A binder for this site has to cover exposed hydrocarbon on a helix and its neighbouring strands while accommodating the charged and polar groups scattered among it. The target is a DNA-binding response regulator from the FCB group, possibly a single domain of it, and the binder is a 93-residue minibinder. All structures and binding outcomes here are predicted, not measured.

Target: MIMLTALGTTEDIVKGLDAGADDYLVKPFSFQELEARIKALLRRNKEVTSNLLTCDNLILDCNTRRAKRGNIDIDLTVKEYRLLEYFMTHQGVALSRITLLKDVWDKNFDTNTNIVDVYVNYLRVKIDRDFDKKLIHTVVGLGYIMNT

Starting binder: SLFMKMMKLLIELLNIIIIISLAKSSPSSEYVAKLAKRLLKYLRKLKREDVTTKEFIKELKKAVKEIEDNSDDFKDEVDVMKQAIQWLKQQLQ

Structure prediction before any mutation:
């Protein structure tokens, strides 16, 4: 049933179901009309979703800087947010400690990269520890990757 | 082809359903996200010709009913997916 409507009375409901169900079921659907309806829905929802990043059941709202995984709200510090956002915008890419230091901490090569490991661990505790599916993975000899 | 355009539109619609459902963070919305992800898997199989259009329509009908039964948040999306089912059935004849 494409559309069901109730008209407010038992008599109206019976008449409406007979006429309405028949009318809606036999209405021709041009591809162009259906395409326009779907695109309108996509536009309507784009403003709501344009600032959301997702990986599996993890979602990050870039406007509020808040994260959720499943039903669990995840509180992030400013640096944890920046690191997570970077991973989520580079999913599937192995990211070196040097790259992460440069792009997330805005630092050059003369700084010790251990801070990257510390913050990756902070993120793992918050987003991975209590879940069977881990999203942040170590790539031995290379750095870190976020995958589904 | 119009068939491939419909598949692309359905992919975009299902992705929107997933994102909105994850943002709501309830057990029913997580189930809806799971249903939409399963449909995306079927769409990829359909594009690879690993399932038939008839098989995909069957799964789409089932998933649309489950989404409708488990959420009031996607009434317009459910309606257009029902219309897409009818359009797809016409392509089989």
């Amino acid at each position: 049933m494409i559309m069901l409507t109730a008209l407010g009375t038992t008599e109206d409901i019976v008449k409406g179901l007979d006429a309405g169900a028949d009318d809606y079921l036999v209405k021709p659907f041009s591809f162009q009309e259906l395409e326009a309806r779907i695109k309108a829905l996509l536009r309507r929802n784009k403003e709501v979703t344009s600032n959301l990043l997702t990986c599996d059941n993890l979602i990050l709202d870039c406007n509020t800087r808040r994260a959720k995984r499943g039903n669990i709200d995840i509180d992030l510090t400013v640096k944890e947010y920046r690191l997570l956002e970077y991973f989520m915008t580079h999913q599937g890419v192995a990211l070196s400690r040097i790259t992460l230091l440069k792009d997330v901490w805005d630092k050059n090569f003369d700084t010790n990269t251990n801070i990257v490991d510390v913050y990756v661990n902070y993120l793992r505790v918050k987003i991975d520890r209590d879940f069977d599916k881990k999203l942040i993975h170590t790539v031995v000899g290379l750095g870190y990757i976020m995958n589904t | 082809s119009l068939f491939m355009k419909m598949m692309k539109l359905l992919i975009e619609l299902l992705n929107i359903i997933i994102i909105i459902s994850l943002a709501k963070s309830s057990p029913s919305s997580e189930y809806v996200a799971k249903l939409a992800k399963r449909l995306l898997k079927y769409l990829r199989k359909l594009k690879r010709e690993d399932v038939t259009t008839k098989e995909f329509i069957k799964e789409l009908k089932k998933a649309v009913k489950e989404i409708e039964d488990n959420s009031d948040d996607f009434k317009d999306e459910v309606d257009v997916m029902k219309q897409a089912i009818q359009w797809l059935k016409q392509q089989l004849q």

The binder docks mainly through helices 1 and 4. Each candidate is built on and compared with the parent sequence, the best design so far. Residues belong to the binder unless marked as the target's.

## Candidate 1: L13V and A84L

Leu13 (helix 1) grazes target Leu42, and Ala84 (helix 4) grazes target Leu34. The L13V/A84L variant shows essentially unchanged predicted binding. Leu84 packs against target Leu34, while Val13 remains peripheral. Contacts lost elsewhere may offset the extra packing.

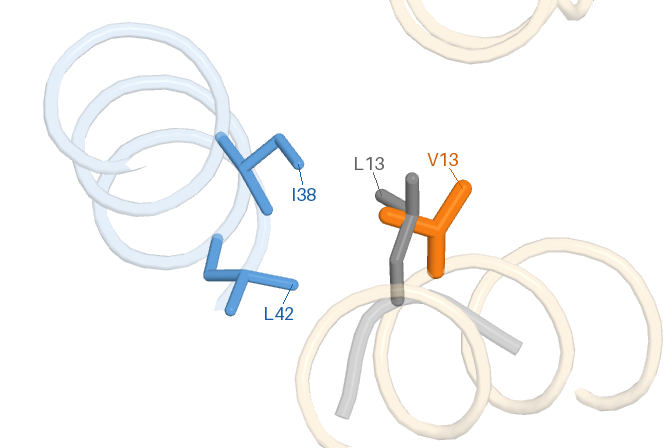
L13V near target Ile38 and Leu42, with the old side chain gray, the new one orange and target residues blue. Each close-up shows one of several predicted models, with close polar atoms joined by dashes; the text goes by what most predictions agree on, which may be fewer bonds.

## Candidate 2: A23Y and E30Y

Ala23 (helix 1) hydrogen-bonds through its backbone to target Lys68, and Glu30 (helix 2) brushes target Asn71. The binder bearing both tyrosines is predicted to perform like the parent sequence. Tyr23 keeps the bond and covers target Leu52 and Ile59, while Tyr30 stays marginal. Losing the salt bridge between Lys5 and target Glu35 may cancel any gain.

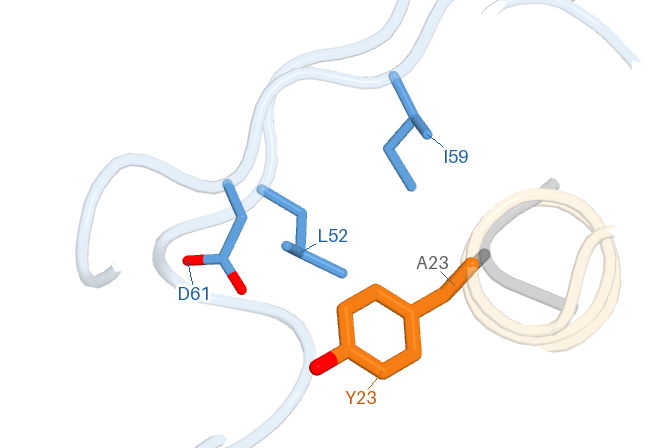
A23Y with target Leu52, Ile59 and Asp61.

## Candidate 3: D76N and A84G

In helix 4, Asp76 rests on target Leu41 and pairs with target Arg44, while Ala84 makes only slight contact. Following D76N and A84G, modelled binding is about the same. Neutral Asn76 keeps the packing without the salt bridge, suggesting that this charge is dispensable.

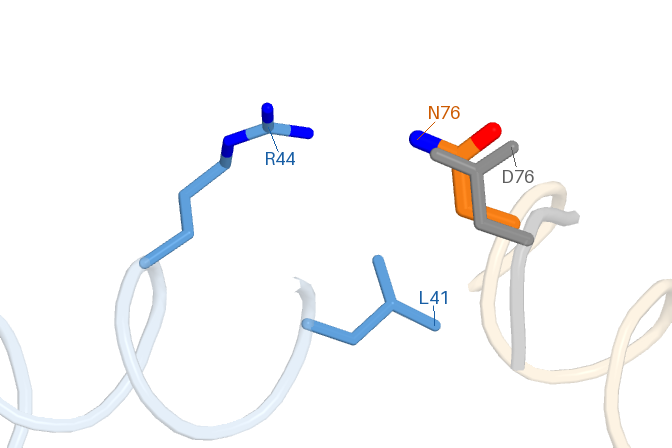
D76N with target Leu41 and Arg44.

## Candidate 4: S25D and V80Q

Ser25, in a loop, hydrogen-bonds to the backbone of target Gly70. Val80 (helix 4) sits against target Arg37, Ile38 and Leu41. The S25D/V80Q variant shows far poorer predicted binding, and no reliable docking emerges. Burying a polar amide against hydrocarbon is a plausible cause, though Asp25 may contribute.

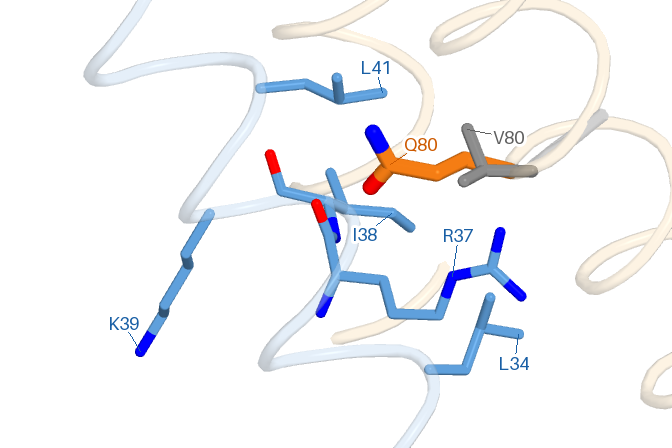
V80Q laid onto the earlier design's pose, near target Arg37, Ile38 and Leu41.

## Candidate 5: I20L and E30A

Ile20 (helix 1) contacts target Thr49, and Glu30 lies at the rim. The binder bearing I20L and E30A is expected to match the parent sequence. Leu20, similar in size and chemistry, reaches target Asn45 as well as Thr49. Ala30 makes no lasting contact, probably giving up little.

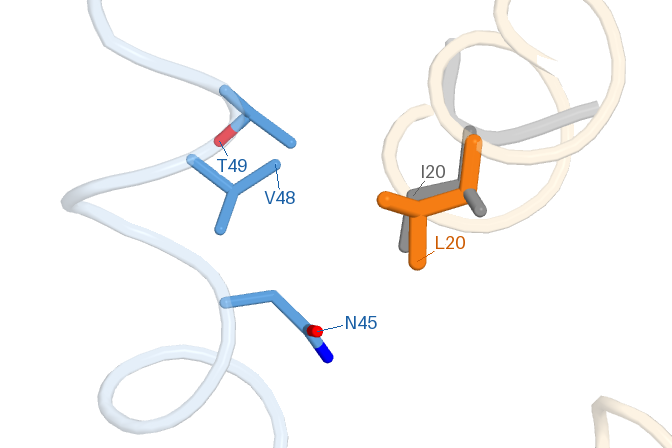
I20L with target Asn45, Val48 and Thr49.

## Candidate 6: L2P and I16V

In helix 1, Leu2 lies on target Phe31, and Ile16 on target Asn45 and Thr49. Following L2P and I16V, the complex shows little change in computed binding. Pro2 still meets the ring, and proline is usually tolerated at a helix's start. The shorter Val16 keeps only target Asn45.

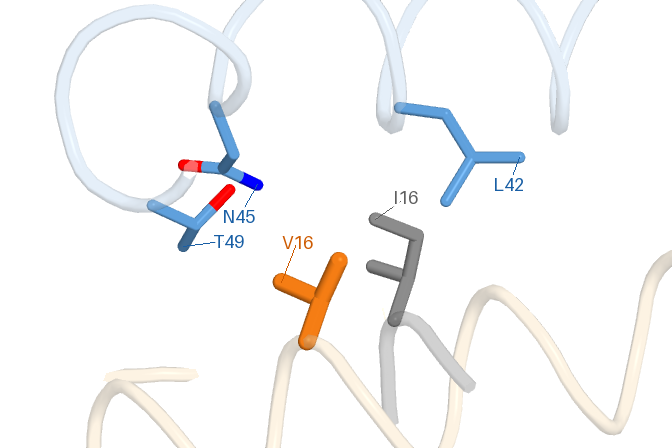
I16V with target Leu42, Asn45 and Thr49.

## Candidate 7: L2V and Q83Y

Leu2 contacts target Phe31. Gln83 (helix 4) lies against target Phe29 and Leu34 and hydrogen-bonds to target Arg37. The L2V/Q83Y variant shows about the same predicted binding. Val2 retains its contact, and Tyr83 packs with target Phe29 and Arg37, perhaps compensating for the lost hydrogen bond.

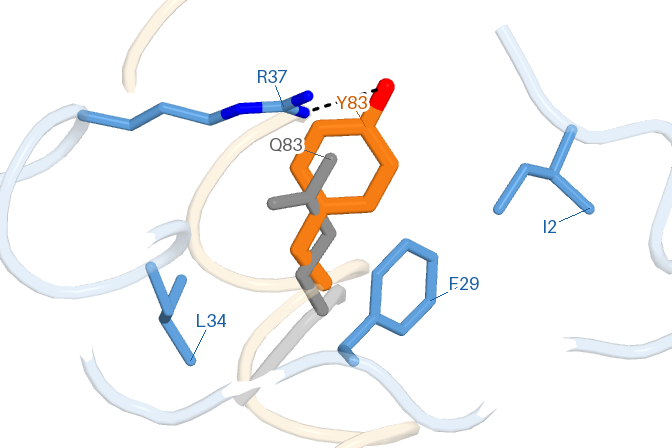
Q83Y with target Phe29, Leu34 and Arg37.

## Candidate 8: I20M and L22E

In helix 1, Ile20 touches target Thr49, and Leu22 touches target Thr54 on a strand. The binder bearing I20M and L22E is predicted to underperform the parent sequence. Met20 shifts to target Asn45, and Glu22 only skims target Ile59 and Lys68. A carboxylate probably replaces leucine's packing poorly, although either substitution could be responsible.

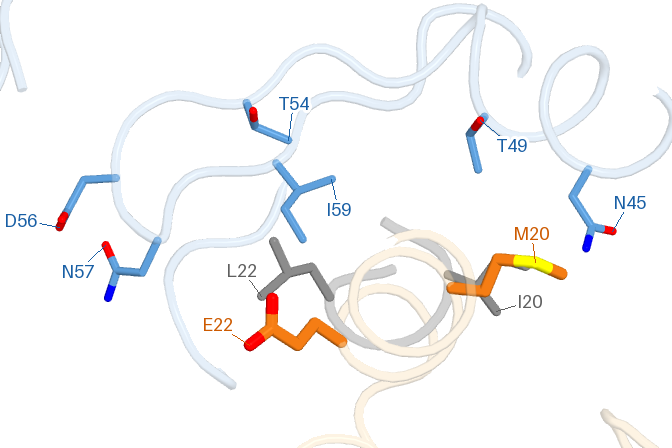
L22E and I20M with target Asn45, Thr49, Thr54 and Ile59.

## Candidate 9: K5H and Q86E

Lys5 (helix 1) lies across target Phe31 and pairs with target Glu35, while Gln86 (helix 4) touches target Phe29. Following K5H and Q86E, modelled binding is essentially unchanged. His5 keeps only the ring contact, and Glu86 disengages. Neither lost interaction appears essential.

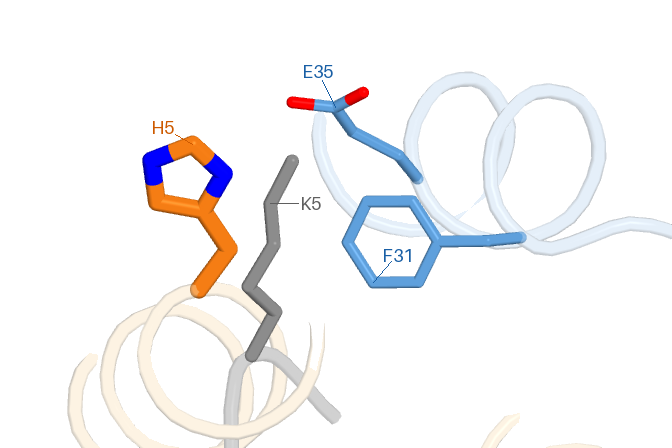
K5H with target Phe31 and Glu35.

## Candidate 10: A23L and K37Q

Ala23 offers its backbone bond to target Lys68, and Lys37 (helix 2) barely reaches target Asp56. The A23L/K37Q variant shows better predicted binding and becomes the parent sequence. Leu23 packs against target Leu52, and Gln37 hydrogen-bonds to the backbone of target Asp56. Either or both may help, although Tyr23 also reached this patch without a net gain.

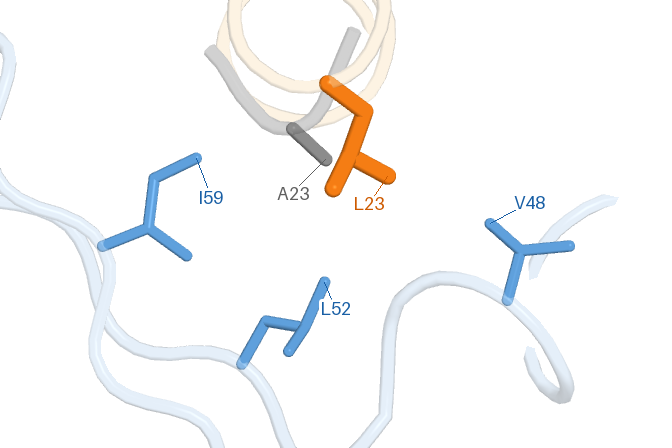
A23L with target Val48, Leu52 and Ile59.

## Candidate 11: L23E and Q83F

Leu23 covers target Leu52, while Gln83 touches target Phe29 and bonds to target Arg37. The binder bearing L23E and Q83F is expected to fall short of the parent sequence. Glu23 still meets target Leu52, and Phe83 packs with both former partners without the hydrogen bond. Since tyrosine was tolerated at 83, charge against leucine is the likelier problem.

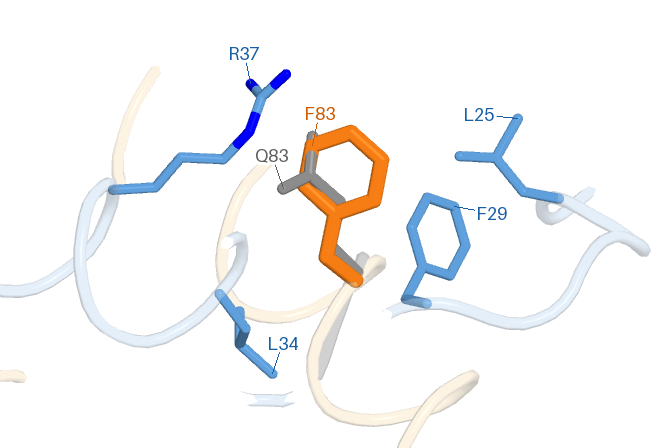
Q83F with target Phe29, Leu34 and Arg37, the old binder laid onto the new pose.

## Candidate 12: L22W and A84R

Leu22 now nestles among target Thr54, Asn57 and Ile59, and Ala84 grazes target Leu34. Following L22W and A84R, predicted binding is severely impaired, with no dependable pose. Tryptophan may be too large for its niche, or arginine may bring charge too near target Leu34.

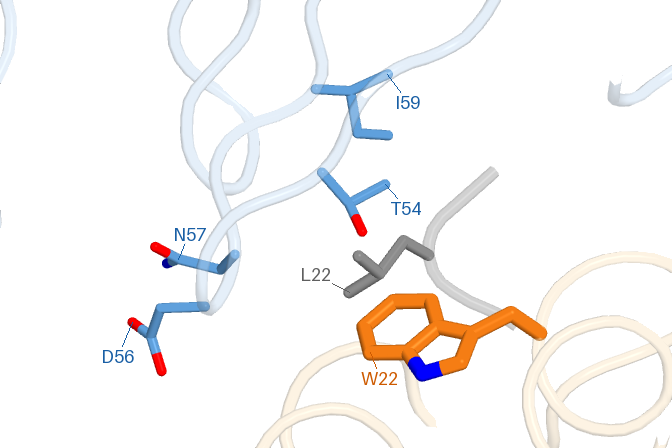
L22W laid onto the earlier design's pose, near target Thr54, Asn57 and Ile59.

## Candidate 13: L9I and E12D

In helix 1, Leu9 contacts target Glu35, Ile38 and Lys39, and Glu12 contacts target Leu42. The L9I/E12D variant shows similar predicted binding. Ile9 trades target Lys39 for Phe31, and Asp12 keeps its partner. Both substitutions conserve chemistry, which probably explains the tolerance.

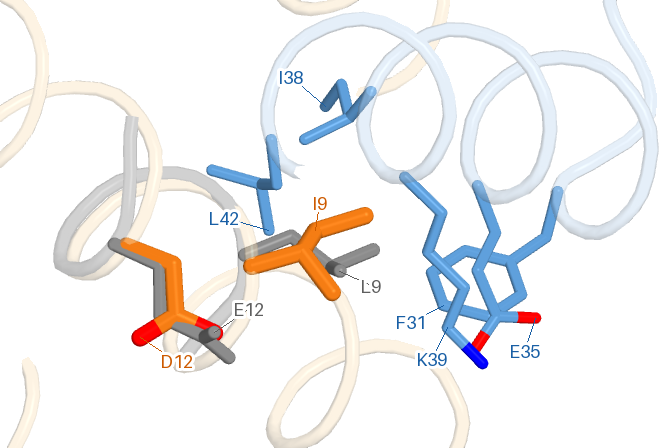
L9I and E12D with target Phe31, Glu35, Ile38, Lys39 and Leu42.

## Candidate 14: L2W and Q83I

Leu2 rests on target Phe31, and Gln83 engages target Phe29 and Arg37. The binder bearing L2W and Q83I is modelled as level with the parent sequence. Trp2 finds no new partner, and Ile83 packs with target Phe29 and Leu34. The bond to target Arg37 again looks replaceable.

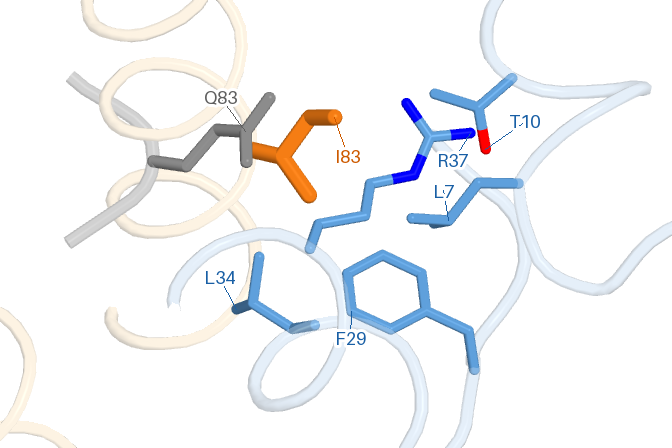
Q83I with target Phe29, Leu34 and Arg37.

## Candidate 15: S25A and Q37L

Ser25 now only brushes target Lys68 and Asn71, and Gln37 bonds to the backbone of target Asp56. Following S25A and Q37L, computed binding is greatly impaired. The binder shifts, Ala25 stays marginal and Leu37 loses contact. Leucine cannot make that hydrogen bond, which may have anchored helix 2, though the loop substitution could also matter.

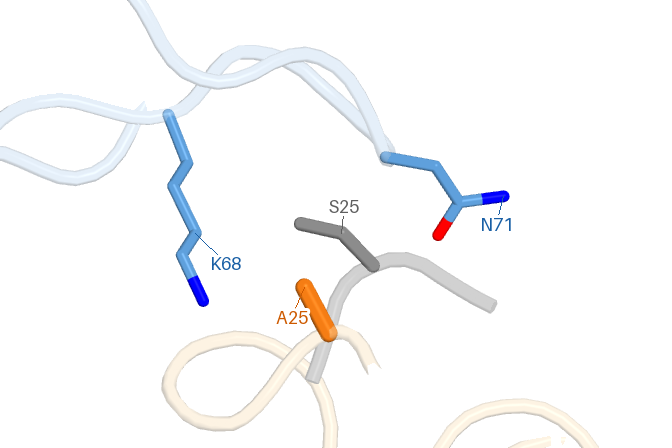
S25A with target Lys68 and Asn71.

## Candidate 16: L22Q and V80W

Leu22 contacts target Thr54, Asn57 and Ile59, and Val80 contacts target Ile38 and Leu41. The L22Q/V80W variant shows far poorer predicted binding. Gln22 retains only target Ile59. Trp80 keeps its partners, adds target Arg37 and bonds to the backbone of target Leu34. These extra contacts apparently cannot offset lost packing at 22, crowding at 80, or both.

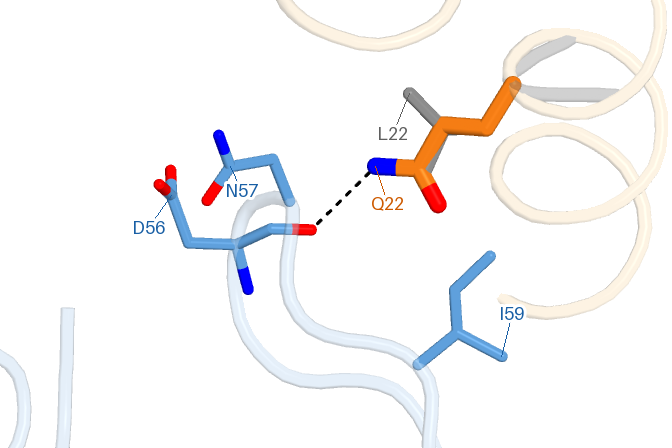
L22Q with target Asp56, Asn57 and Ile59, the old binder laid onto the new pose.

## Candidate 17: L2E and N15R

Leu2 lies on target Phe31, while Asn15 (helix 1) has no consistent partner. The binder bearing L2E and N15R is predicted to outperform the parent sequence, and replaces it. Glu2 keeps the ring contact and adds a hydrogen bond to target Gln32, which the nonpolar side chains tried here cannot make. Arg15 has no stable contact in this model, but may still contribute.

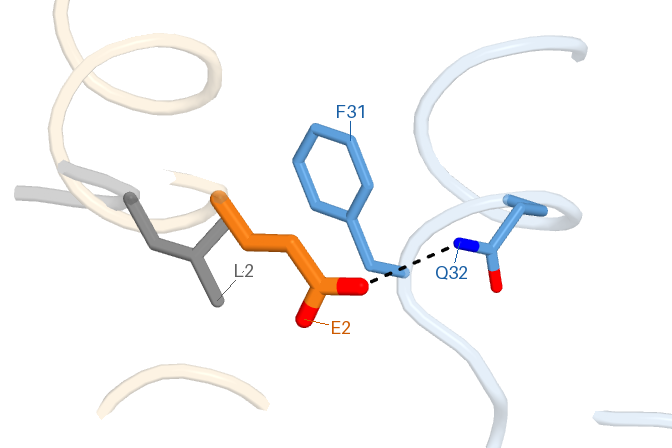
L2E with target Phe31 and Gln32.

## Candidate 18: I16Q and S25G

Ile16 packs against target Leu42 and Asn45, and Ser25 now hydrogen-bonds to target Lys68 and Asn71. Following I16Q and S25G, the complex shows improved predicted binding, and both are kept. Gln16 preserves the packing and hydrogen-bonds to target Thr49 and the backbone of target Leu42, plausibly suiting this partly polar stretch. Gly25 loses contact, though its flexibility might help.

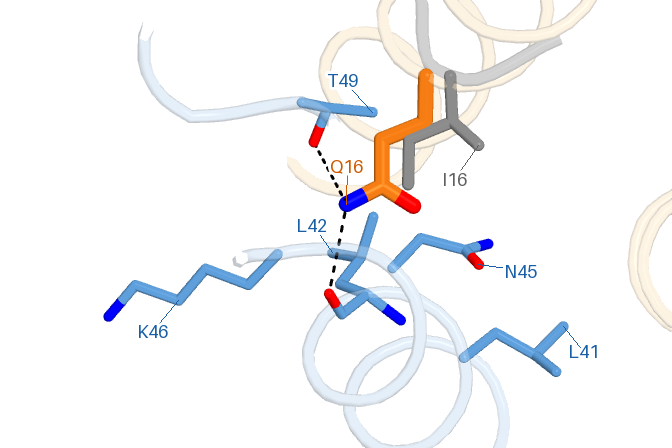
I16Q with target Leu42, Asn45 and Thr49.

## The resulting design

Candidate 18 is the best overall, carrying L2E, N15R, I16Q, A23L, S25G and K37Q. It is predicted to bind far better than the starting binder, with a confidently modelled interface in which Arg15 now bonds to the backbone of target Thr49 and Leu52.

Final binder: SEFMKMMKLLIELLRQIIIISLLKGSPSSEYVAKLAQRLLKYLRKLKREDVTTKEFIKELKKAVKEIEDNSDDFKDEVDVMKQAIQWLKQQLQ

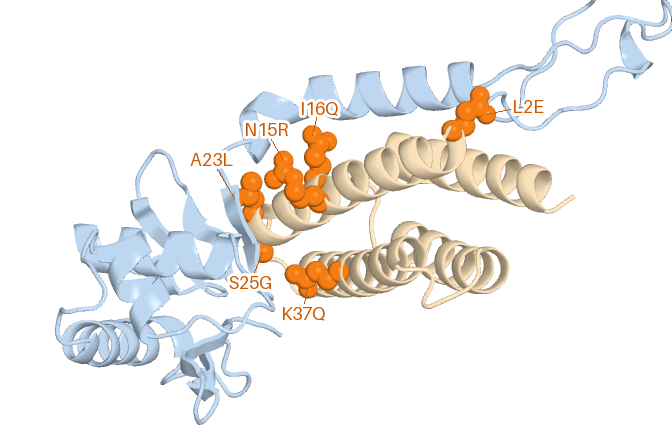
The final complex, with the target pale blue, the binder pale orange and side chains that differ from the start as orange spheres.

## What this target wants

The predictions favor nonpolar cover for target Phe31, Leu34, Ile38 and Leu41, supplied by Met6, Leu9, Leu13, Val80 and Trp87. Ile19, Leu22 and Leu23 do the same on the target's strands, around Leu52, Thr54 and Ile59. Between and beside these patches, the models favor hydrogen-bonding side chains, notably Gln16 and Gln37, which reach the target's backbone. Glu2 and Arg15 belong to an improved pair, although Glu2's bond is absent from the final model.

Positions 2, 30 and 83 accept varied side chains, and the salt bridges at 5 and 76 seem optional. The predictions argue against polar or very bulky replacements for Leu22 and Val80, negative charge at 23, arginine at 84, and losing the amide at 37. Aspartate and alanine at 25 also appear only in much poorer candidates. Because every substitution was tested with a partner, these individual preferences remain inferences.